# Designing a minibinder against carboxymethylenebutenolidase

The surface covered by the binder has two parts: a helix bearing both hydrophobic and polar side chains, and a neighbouring group of loops. It belongs to a carboxymethylenebutenolidase from Gammaproteobacteria. All structures and binding outcomes here are computational estimates, and none has been measured.

Target: MPELQLVSKDGHEFSAYESSPVGKVKGSVVIIQEIFGVNAHIQSVVEFYAGEGYYAIAPALFDRCETGVALGYDAQGMQKGIQLVTKLKPKNTMADIAAAAFVIKQKYPETKSAIVGYCFGGTMAWLSASALDSFSCAVGYYGGQIASFADQTPQCPTLLHFAGDDAHIPLADVEKVRSAQPQVKIEIYSGAKHGFNCDARSDYQQESSDLAKRRSLDFLAEHL

Starting binder, 88 residues: MTREEREELRDLARRAWAIATEVMPGGPAEHMMMVLDVLVAAGATERQLLVAADQLIDIHLEEGGTADPDELARALRAHIAELERQRQ

Predicted starting complex, target first:
Amino acid sequence: MPELQLVSKDGHEFSAYESSPVGKVKGSVVIIQEIFGVNAHIQSVVEFYAGEGYYAIAPALFDRCETGVALGYDAQGMQKGIQLVTKLKPKNTMADIAAAAFVIKQKYPETKSAIVGYCFGGTMAWLSASALDSFSCAVGYYGGQIASFADQTPQCPTLLHFAGDDAHIPLADVEKVRSAQPQVKIEIYSGAKHGFNCDARSDYQQESSDLAKRRSLDFLAEHL
Amino acid sequence: MTREEREELRDLARRAWAIATEVMPGGPAEHMMMVLDVLVAAGATERQLLVAADQLIDIHLEEGGTADPDELARALRAHIAELERQRQ
């Protein structure tokens, strides 16, 4: 497993999954996990961006609590993931994301960086776009708590993907974000449900996943 | 339990509940049962589980939830009893 060691500003040591493209590096991407850790799906997202020409890195945010976490989507993985996320402190999570961005800057100082996150990581990408100046653009997928932070203005171009039939992210929440931050690009996928991008989950929807992926790549090409 | 301890428990339960609501299917009872599962894994005592169950029902009602509080209470108490059997 490709594994990089990181150190946050408070001295916390943790790992990241990394992948480098073949040939020249077009830009860099920090990939933020769901509640299941840097599991096979998140690793496949890292490899996808590397295949598209980006240096890609997924920081293991759960190392603050427990190292080596890579969960499945069964009931036990769900319970463990919820347990771990509720222990994370946002300040620490932001510091760990910043450490990932710092390592990218040391390794590829000529590239611009994006942050891309899913579910919990979608909310973390939103918060990173406002709290950090490390990223040239941000992409969030179905971030359920973004609306709770709608008043925090992103400092970079931001693209959000939401499912039109998300049982737990109502369209009213999406409109709250749109009203508070009209500069943010929002795409809504009619008929899609939460987690539509994860092909290991039952709610995967290929058409919406493929479209969101194309839009995310176009967005990165525009701003990196 | 002190007032501060009850407030800390309520905050933890609410955070777990927000995440459960975001990521798992089902309704309030299923989400609240998951919160109790998370609290057991965090070392909560049976007393803390009973307090948390009442807090979750109160939050549900305060936020305009329509699930029957007596049915929720019965489901959560049964779930706590099962969790206690498992950790014996």
């Amino acid at each position: 497993m490709p594994e990089l060691q990181l150190v946050s500003k408070d001295g916390h040591e943790f790992s990241a999954y990394e992948s480098s493209p073949v040939g020249k590096v077009k830009g860099s991407v920090v990939i933020i996990q769901e509640i299941f850790g840097v599991n096979a799906h998140i690793q496949s997202v890292v490899e996808f961006y590397a295949g598209e020409g980006y240096y890609a890195i997924a920081p293991a945010l759960f190392d603050r609590c427990e190292t080596g976490v890579a969960l499945g989507y069964d009931a036990q993985g769900m319970q463990k993931g919820i347990q771990l996320v509720t222990k994370l402190k946002p300040k620490n999570t932001m510091a760990d994301i910043a450490a990932a961005a710092f390592v990218i800057k040391q390794k590829y100082p000529e590239t611009k960086s994006a942050i891309v996150g899913y579910c919990f990581g979608g909310t973390m990408a939103w918060l990173s776009a406002s709290a950090l100046d490390s990223f040239s653009c941000a992409v969030g997928y179905y971030g359920g708590q973004i609306a709770s932070f709608a008043d925090q203005t992103p400092q970079c171009p931001t693209l959000l993907h939401f499912a039109g039939d998300d049982a737990h992210i109502p369209l009213a929440d999406v409109e709250k974000v749109r009203s508070a931050q009209p500069q943010v690009k929002i795409e809504i996928y009619s008929g899609a449900k939460h987690g539509f991008n994860c092909d290991a989950r039952s709610d995967y929807q290929q058409e919406s996943s493929d479209l969101a992926k194309r839009r995310s790549l176009d967005f990165l090409a525009e701003h990196l | 339990m002190t007032r501060e301890e009850r407030e800390e428990l309520r905050d933890l339960a609410r955070r777990a509940w927000a995440i459960a609501t975001e990521v798992m299917p089902g309704g309030p009872a299923e989400h609240m049962m998951m919160v109790l599962d998370v609290l057991v894994a965090a070392g909560a005592t049976e007393r803390q589980l009973l307090v948390a169950a009442d807090q979750l029902i109160d939050i549900h009602l305060e936020e305009g939830g329509t699930a029957d509080p007596d049915e929720l209470a019965r489901a959560l108490r049964a779930h706590i009893a099962e969790l206690e059997r498992q950790r014996q």

Binder helix 1 reaches the target's loops, and helix 2 lies against the target's helix. Each candidate is compared with its parent, the best design so far. Mutated residues are always the binder's, and the residues they contact are the target's.

## 1. P25→D and D37→N

Loop residue P25 grazes target H168, while D37 in helix 2 rests against Q79. The candidate is predicted to bind more tightly and becomes the parent. D25 hydrogen-bonds to H168 and N37 to Q79, so either new bond may contribute.

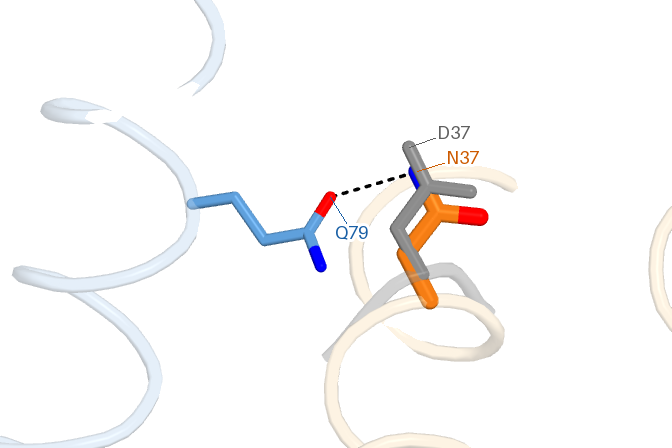
D37→N beside target Q79, with the old side chain gray, the new one orange and target residues blue. Only one of the repeated predictions is pictured each time, with dashes for its possible hydrogen bonds; the text counts only contacts that most of the models share.

## 2. T21→N and A42→D

T21 in helix 1 makes a backbone hydrogen bond to target H168, and A42 in helix 2 has no lasting partner. Predicted binding tightens, and both mutations are kept. N21 preserves the backbone bond, while D42 hydrogen-bonds to Q83 and forms a salt bridge with K87. The acid is the likelier contributor, though it is not tested alone.

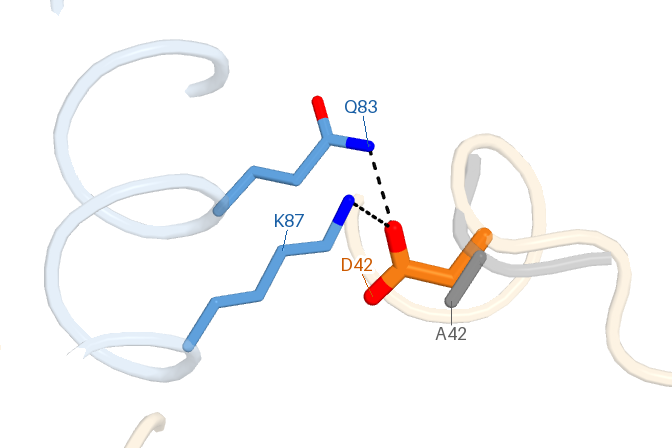
A42→D with target Q83 and K87.

## 3. D25→H and A41→R

In this parent, D25 sits near the like-charged target D203, and A41 brushes Q79 and Q83. Predicted binding is about the same, so the parent stays. H25 hydrogen-bonds to D203 and R41 to Q83, but R41 also approaches the positive K80, perhaps trading one repulsion for another.

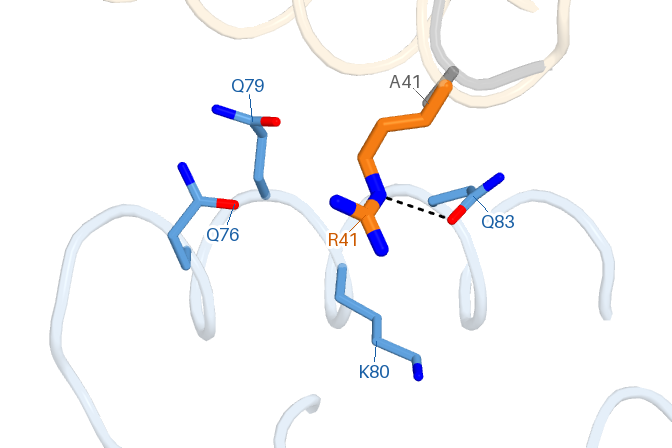
A41→R with target Q79, K80 and Q83.

## 4. L12→N, N21→M, V23→R and M34→Y

L12 skims target T86, and N21 bonds to H168. V23 lies against I35 and M78, and M34 against M78, Q79 and I82. The candidate is predicted to bind far more weakly, with no reliable placement on the target. A long, charged arginine among hydrophobic neighbours is one plausible cause.

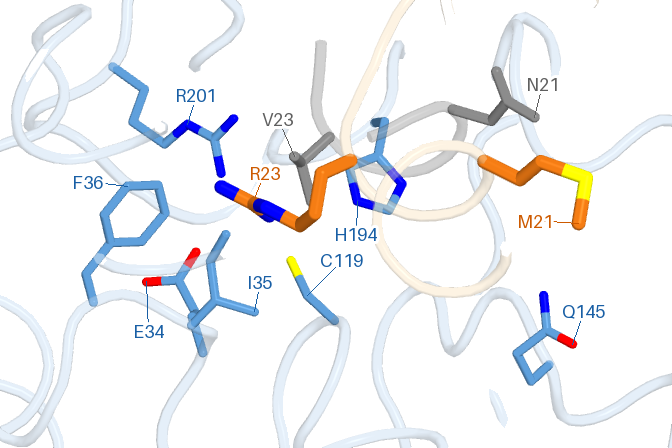
V23→R and N21→M near target I35, H194 and R201.

## 5. N21→Y, E22→G, M24→I and D42→Q

N21 bonds to target H168, M24 touches M78, and D42 pairs with K87. E22 nestles against C119, G144 and H194, hydrogen-bonding to the G144 backbone. Weaker binding is predicted. Y21 and I24 add contacts, but G22 gives up the G144 bond and Q42 the salt bridge, losses that probably outweigh the gains.

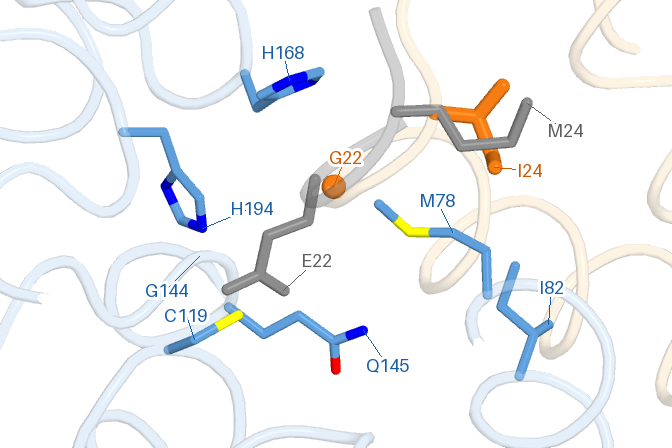
E22→G and M24→I with target M78, I82, G144 and H194.

## 6. A18→I and N37→W

A18 just reaches target Q145, and N37 leans on Q79. Predicted binding hardly changes, and neither mutation is kept. I18 settles against Q145, while W37 spreads over A75, Q76 and Q79. Covering this largely polar surface apparently earns little.

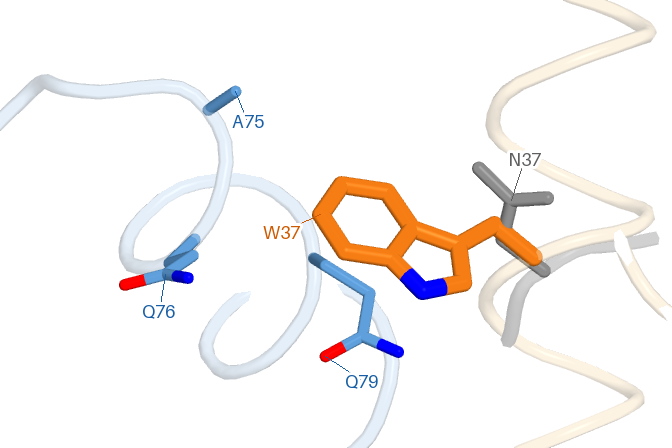
N37→W with target A75, Q76 and Q79.

## 7. G26→Q and H31→T

Both G26 in the loop and H31 in helix 2 make glancing contact with target H168. The candidate is predicted to bind about as tightly as the parent, which stays. Neither new residue holds a contact, suggesting that the old ones contribute little.

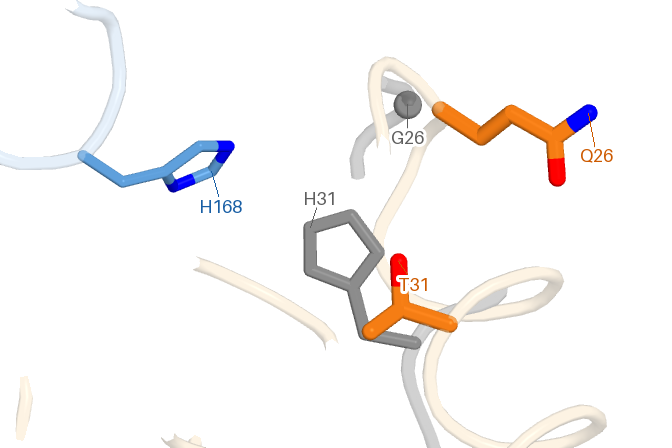
G26→Q and H31→T near target H168.

## 8. E22→Q and D25→N

E22 bonds to the backbone of target G144, and D25 lies near D203. With both acids turned into amides, predicted binding is unchanged and the parent stands. Q22 loses the G144 bond but makes a backbone hydrogen bond to H194, and N25 bonds to D203. Gains and losses may cancel.

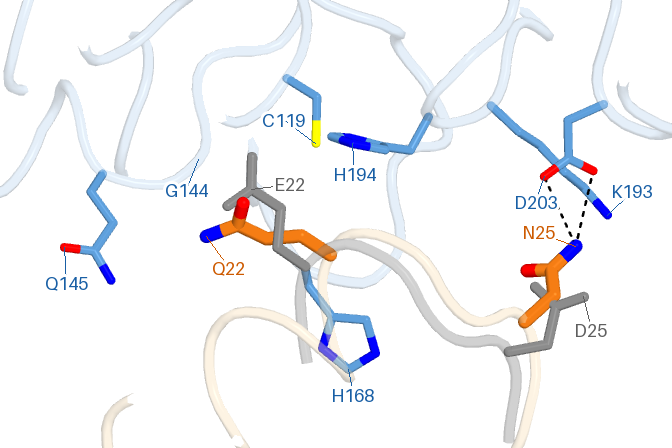
E22→Q and D25→N with target G144, H194 and D203.

## 9. E22→M and D42→Q

E22 sits among target C119, G144 and H194, while D42 engages Q83 and K87. This candidate is predicted to bind more weakly. M22 keeps the same neighbours but lacks the G144 hydrogen bond. Q42 bonds to T86 and the Q83 backbone but forms no salt bridge. Either loss could be responsible.

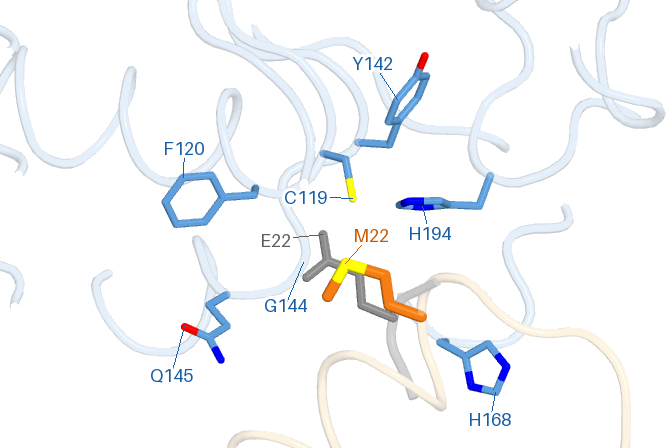
E22→M with target C119, G144 and H194.

## 10. A18→L, I19→M, E22→Q and D42→H

A18 brushes target Q145, I19 touches I35 and V85, E22 bonds to G144, and D42 pairs with K87. Predicted binding stays level, and the parent remains. L18 still only skims Q145, and Q22 rests on G144. M19 adds I82 and H42 hydrogen-bonds to T86, which may compensate for losing both acids.

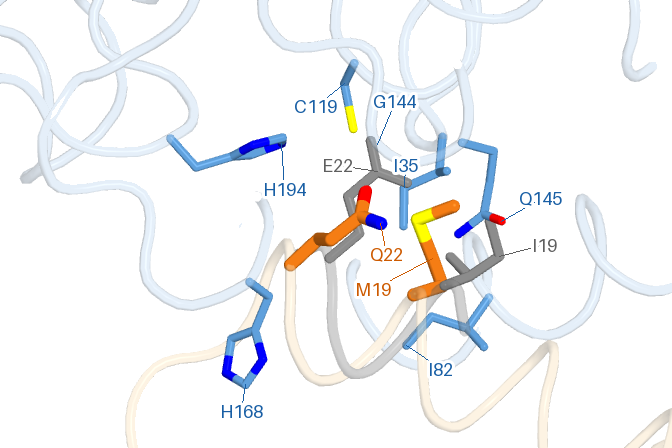
E22→Q and I19→M with target I35, I82 and G144.

## 11. R3→E, W17→F, I19→V and R47→E

Only I19 has steady partners, target I35 and V85. R3 and W17 in helix 1 and R47 in helix 3 have none. The candidate is predicted to bind more tightly and becomes the parent. V19 keeps both contacts and adds I82, while the other three remain off the interface. Earlier candidates reach I82 from this position without benefit, so contacts alone do not explain the gain.

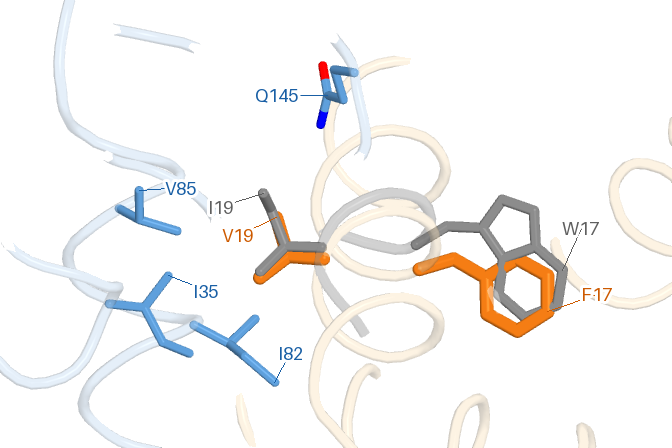
I19→V and W17→F with target I35, I82, V85 and Q145.

## 12. A18→L and N37→R

A18 lies at the edge of target Q145, and N37 rests on Q79. No real change in binding is predicted, so the parent stays. L18 and R37 only graze those partners, again suggesting that extra length here adds little.

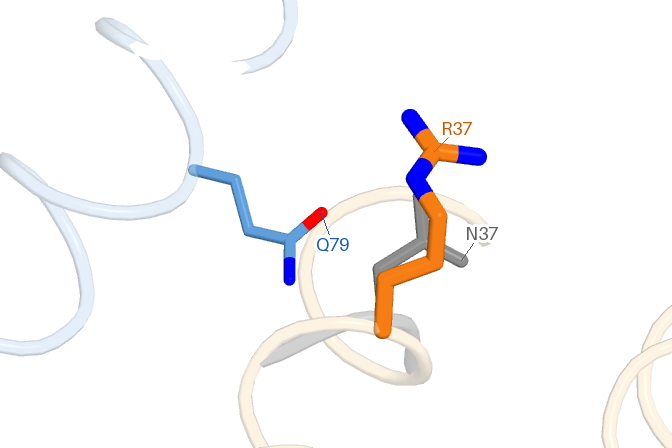
N37→R beside target Q79.

## 13. A20→L and V38→I

A20 lightly touches target I82, and V38 fits against Q79, I82 and Q83. Predicted binding is far weaker. L20 now presses on I82, I38 loses Q79, and binder V19 and V23 lose their links to target I35 and R201, respectively. Added bulk around I82 may shift the binder.

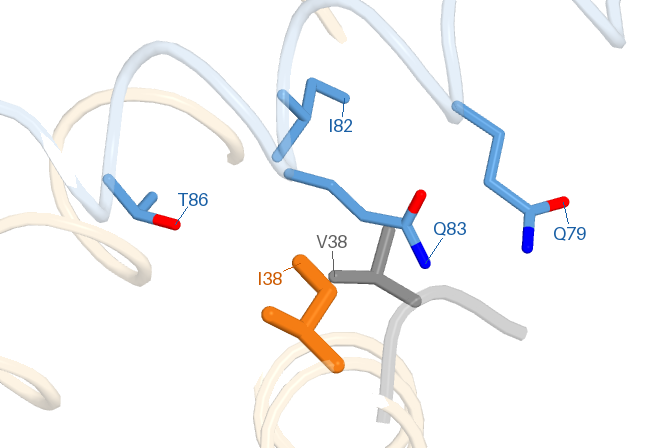
V38→I with target Q79, I82 and Q83.

## 14. N21→H, E22→M, N37→K and D42→A

N21 bonds to target H168, and E22 to G144 and H194. N37 touches Q79, and D42 engages Q83 and K87. The candidate is predicted to bind much more weakly. H21 and K37 keep their partners, but M22 loses its hydrogen bonds and A42 leaves the interface. Removing polar links at both ends of the site is the likely cost.

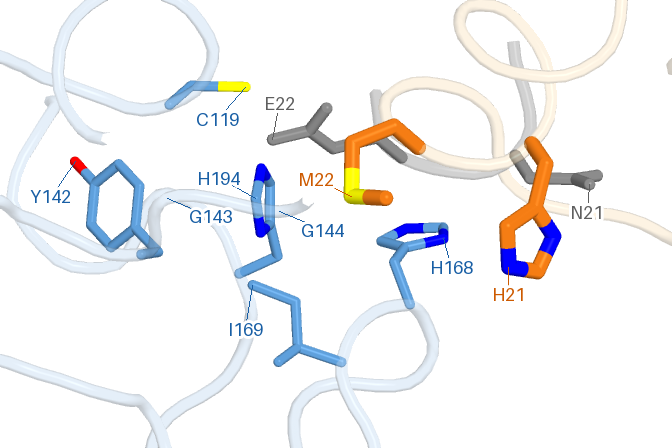
E22→M and N21→H with target G144, H168, I169 and H194.

## 15. V23→I and V38→G

V23 touches target I35 and M78 and makes a backbone hydrogen bond to R201, while V38 meets Q79, I82 and Q83. Far weaker binding is predicted. I23 trades M78 for F36 and more contact with R201. G38 loses I82, as does binder M34. Glycine probably leaves a gap and may also loosen helix 2.

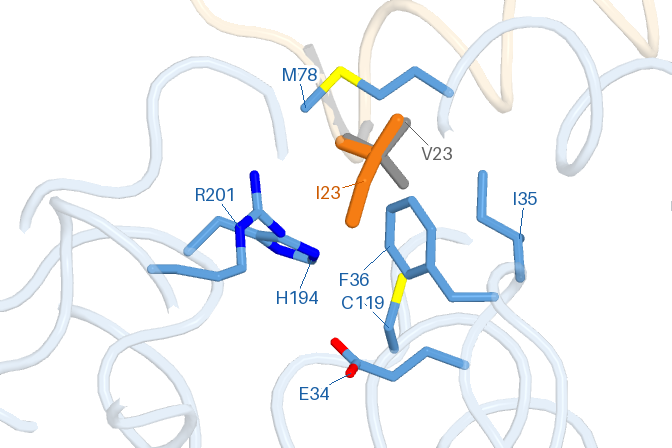
V23→I with target I35, F36, M78 and R201.

## 16. V19→W, A20→K, N21→H and M34→F

V19 meets target I35, I82 and V85, and A20 skims I82. N21 bonds to H168, and M34 lies along M78, Q79 and I82. The candidate is predicted to bind far more weakly, and no trustworthy bound arrangement emerges. Larger side chains may overcrowd the hydrophobic patch, though none can be blamed individually.

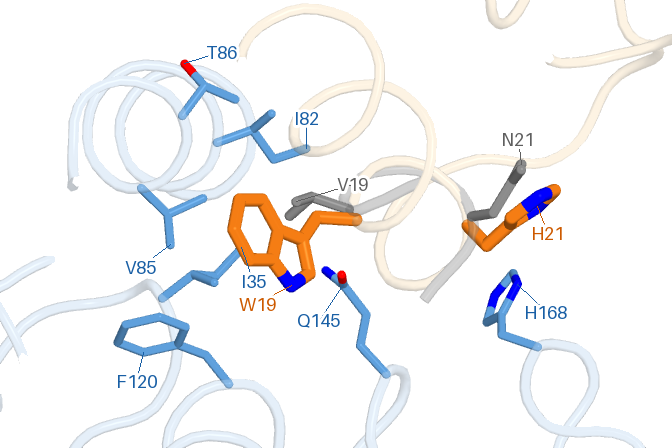
V19→W and N21→H near target I35, I82, V85 and H168.

## What the predictions favor

Candidate 11 is the best overall, carrying R3→E, W17→F, I19→V, T21→N, P25→D, D37→N and A42→D. Its modelled interface is confident, and it is predicted to bind far more tightly than the starting design.

Final binder: MTEEEREELRDLARRAFAVANEVMDGGPAEHMMMVLNVLVADGATEEQLLVAADQLIDIHLEEGGTADPDELARALRAHIAELERQRQ

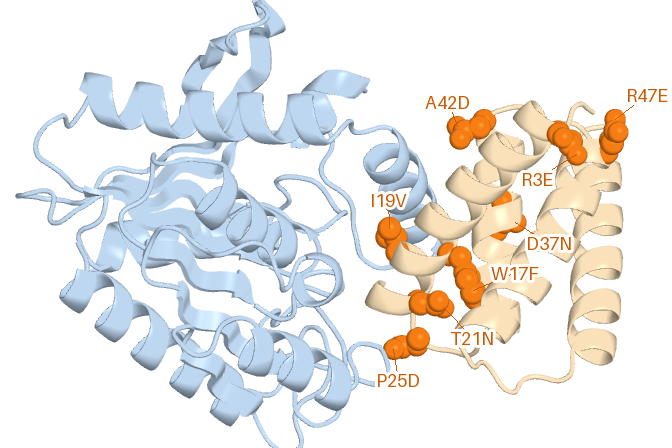
The final complex, with the target pale blue, the binder pale orange and side chains that differ from the start as orange spheres.

Every candidate combines mutations, so preferences at single positions are inferences. Against target I35, M78, I82 and V85, the predictions favor modest hydrophobic side chains: binder V19, V23, M34 and V38, with a small A20 alongside.

Polar contacts flank this patch. In the target's loops, binder position 21 makes a backbone hydrogen bond to H168, and E22 bonds to G144 and H194. On the target's helix, binder D42 engages Q83 and K87. Q22 and H42 appear tolerable alongside other mutations, and binder positions 18, 25, 26, 31 and 37 seem permissive.

The predictions argue against crowding or hollowing out the hydrophobic patch, placing charge within it, and stripping the polar side chains from binder positions 22 and 42.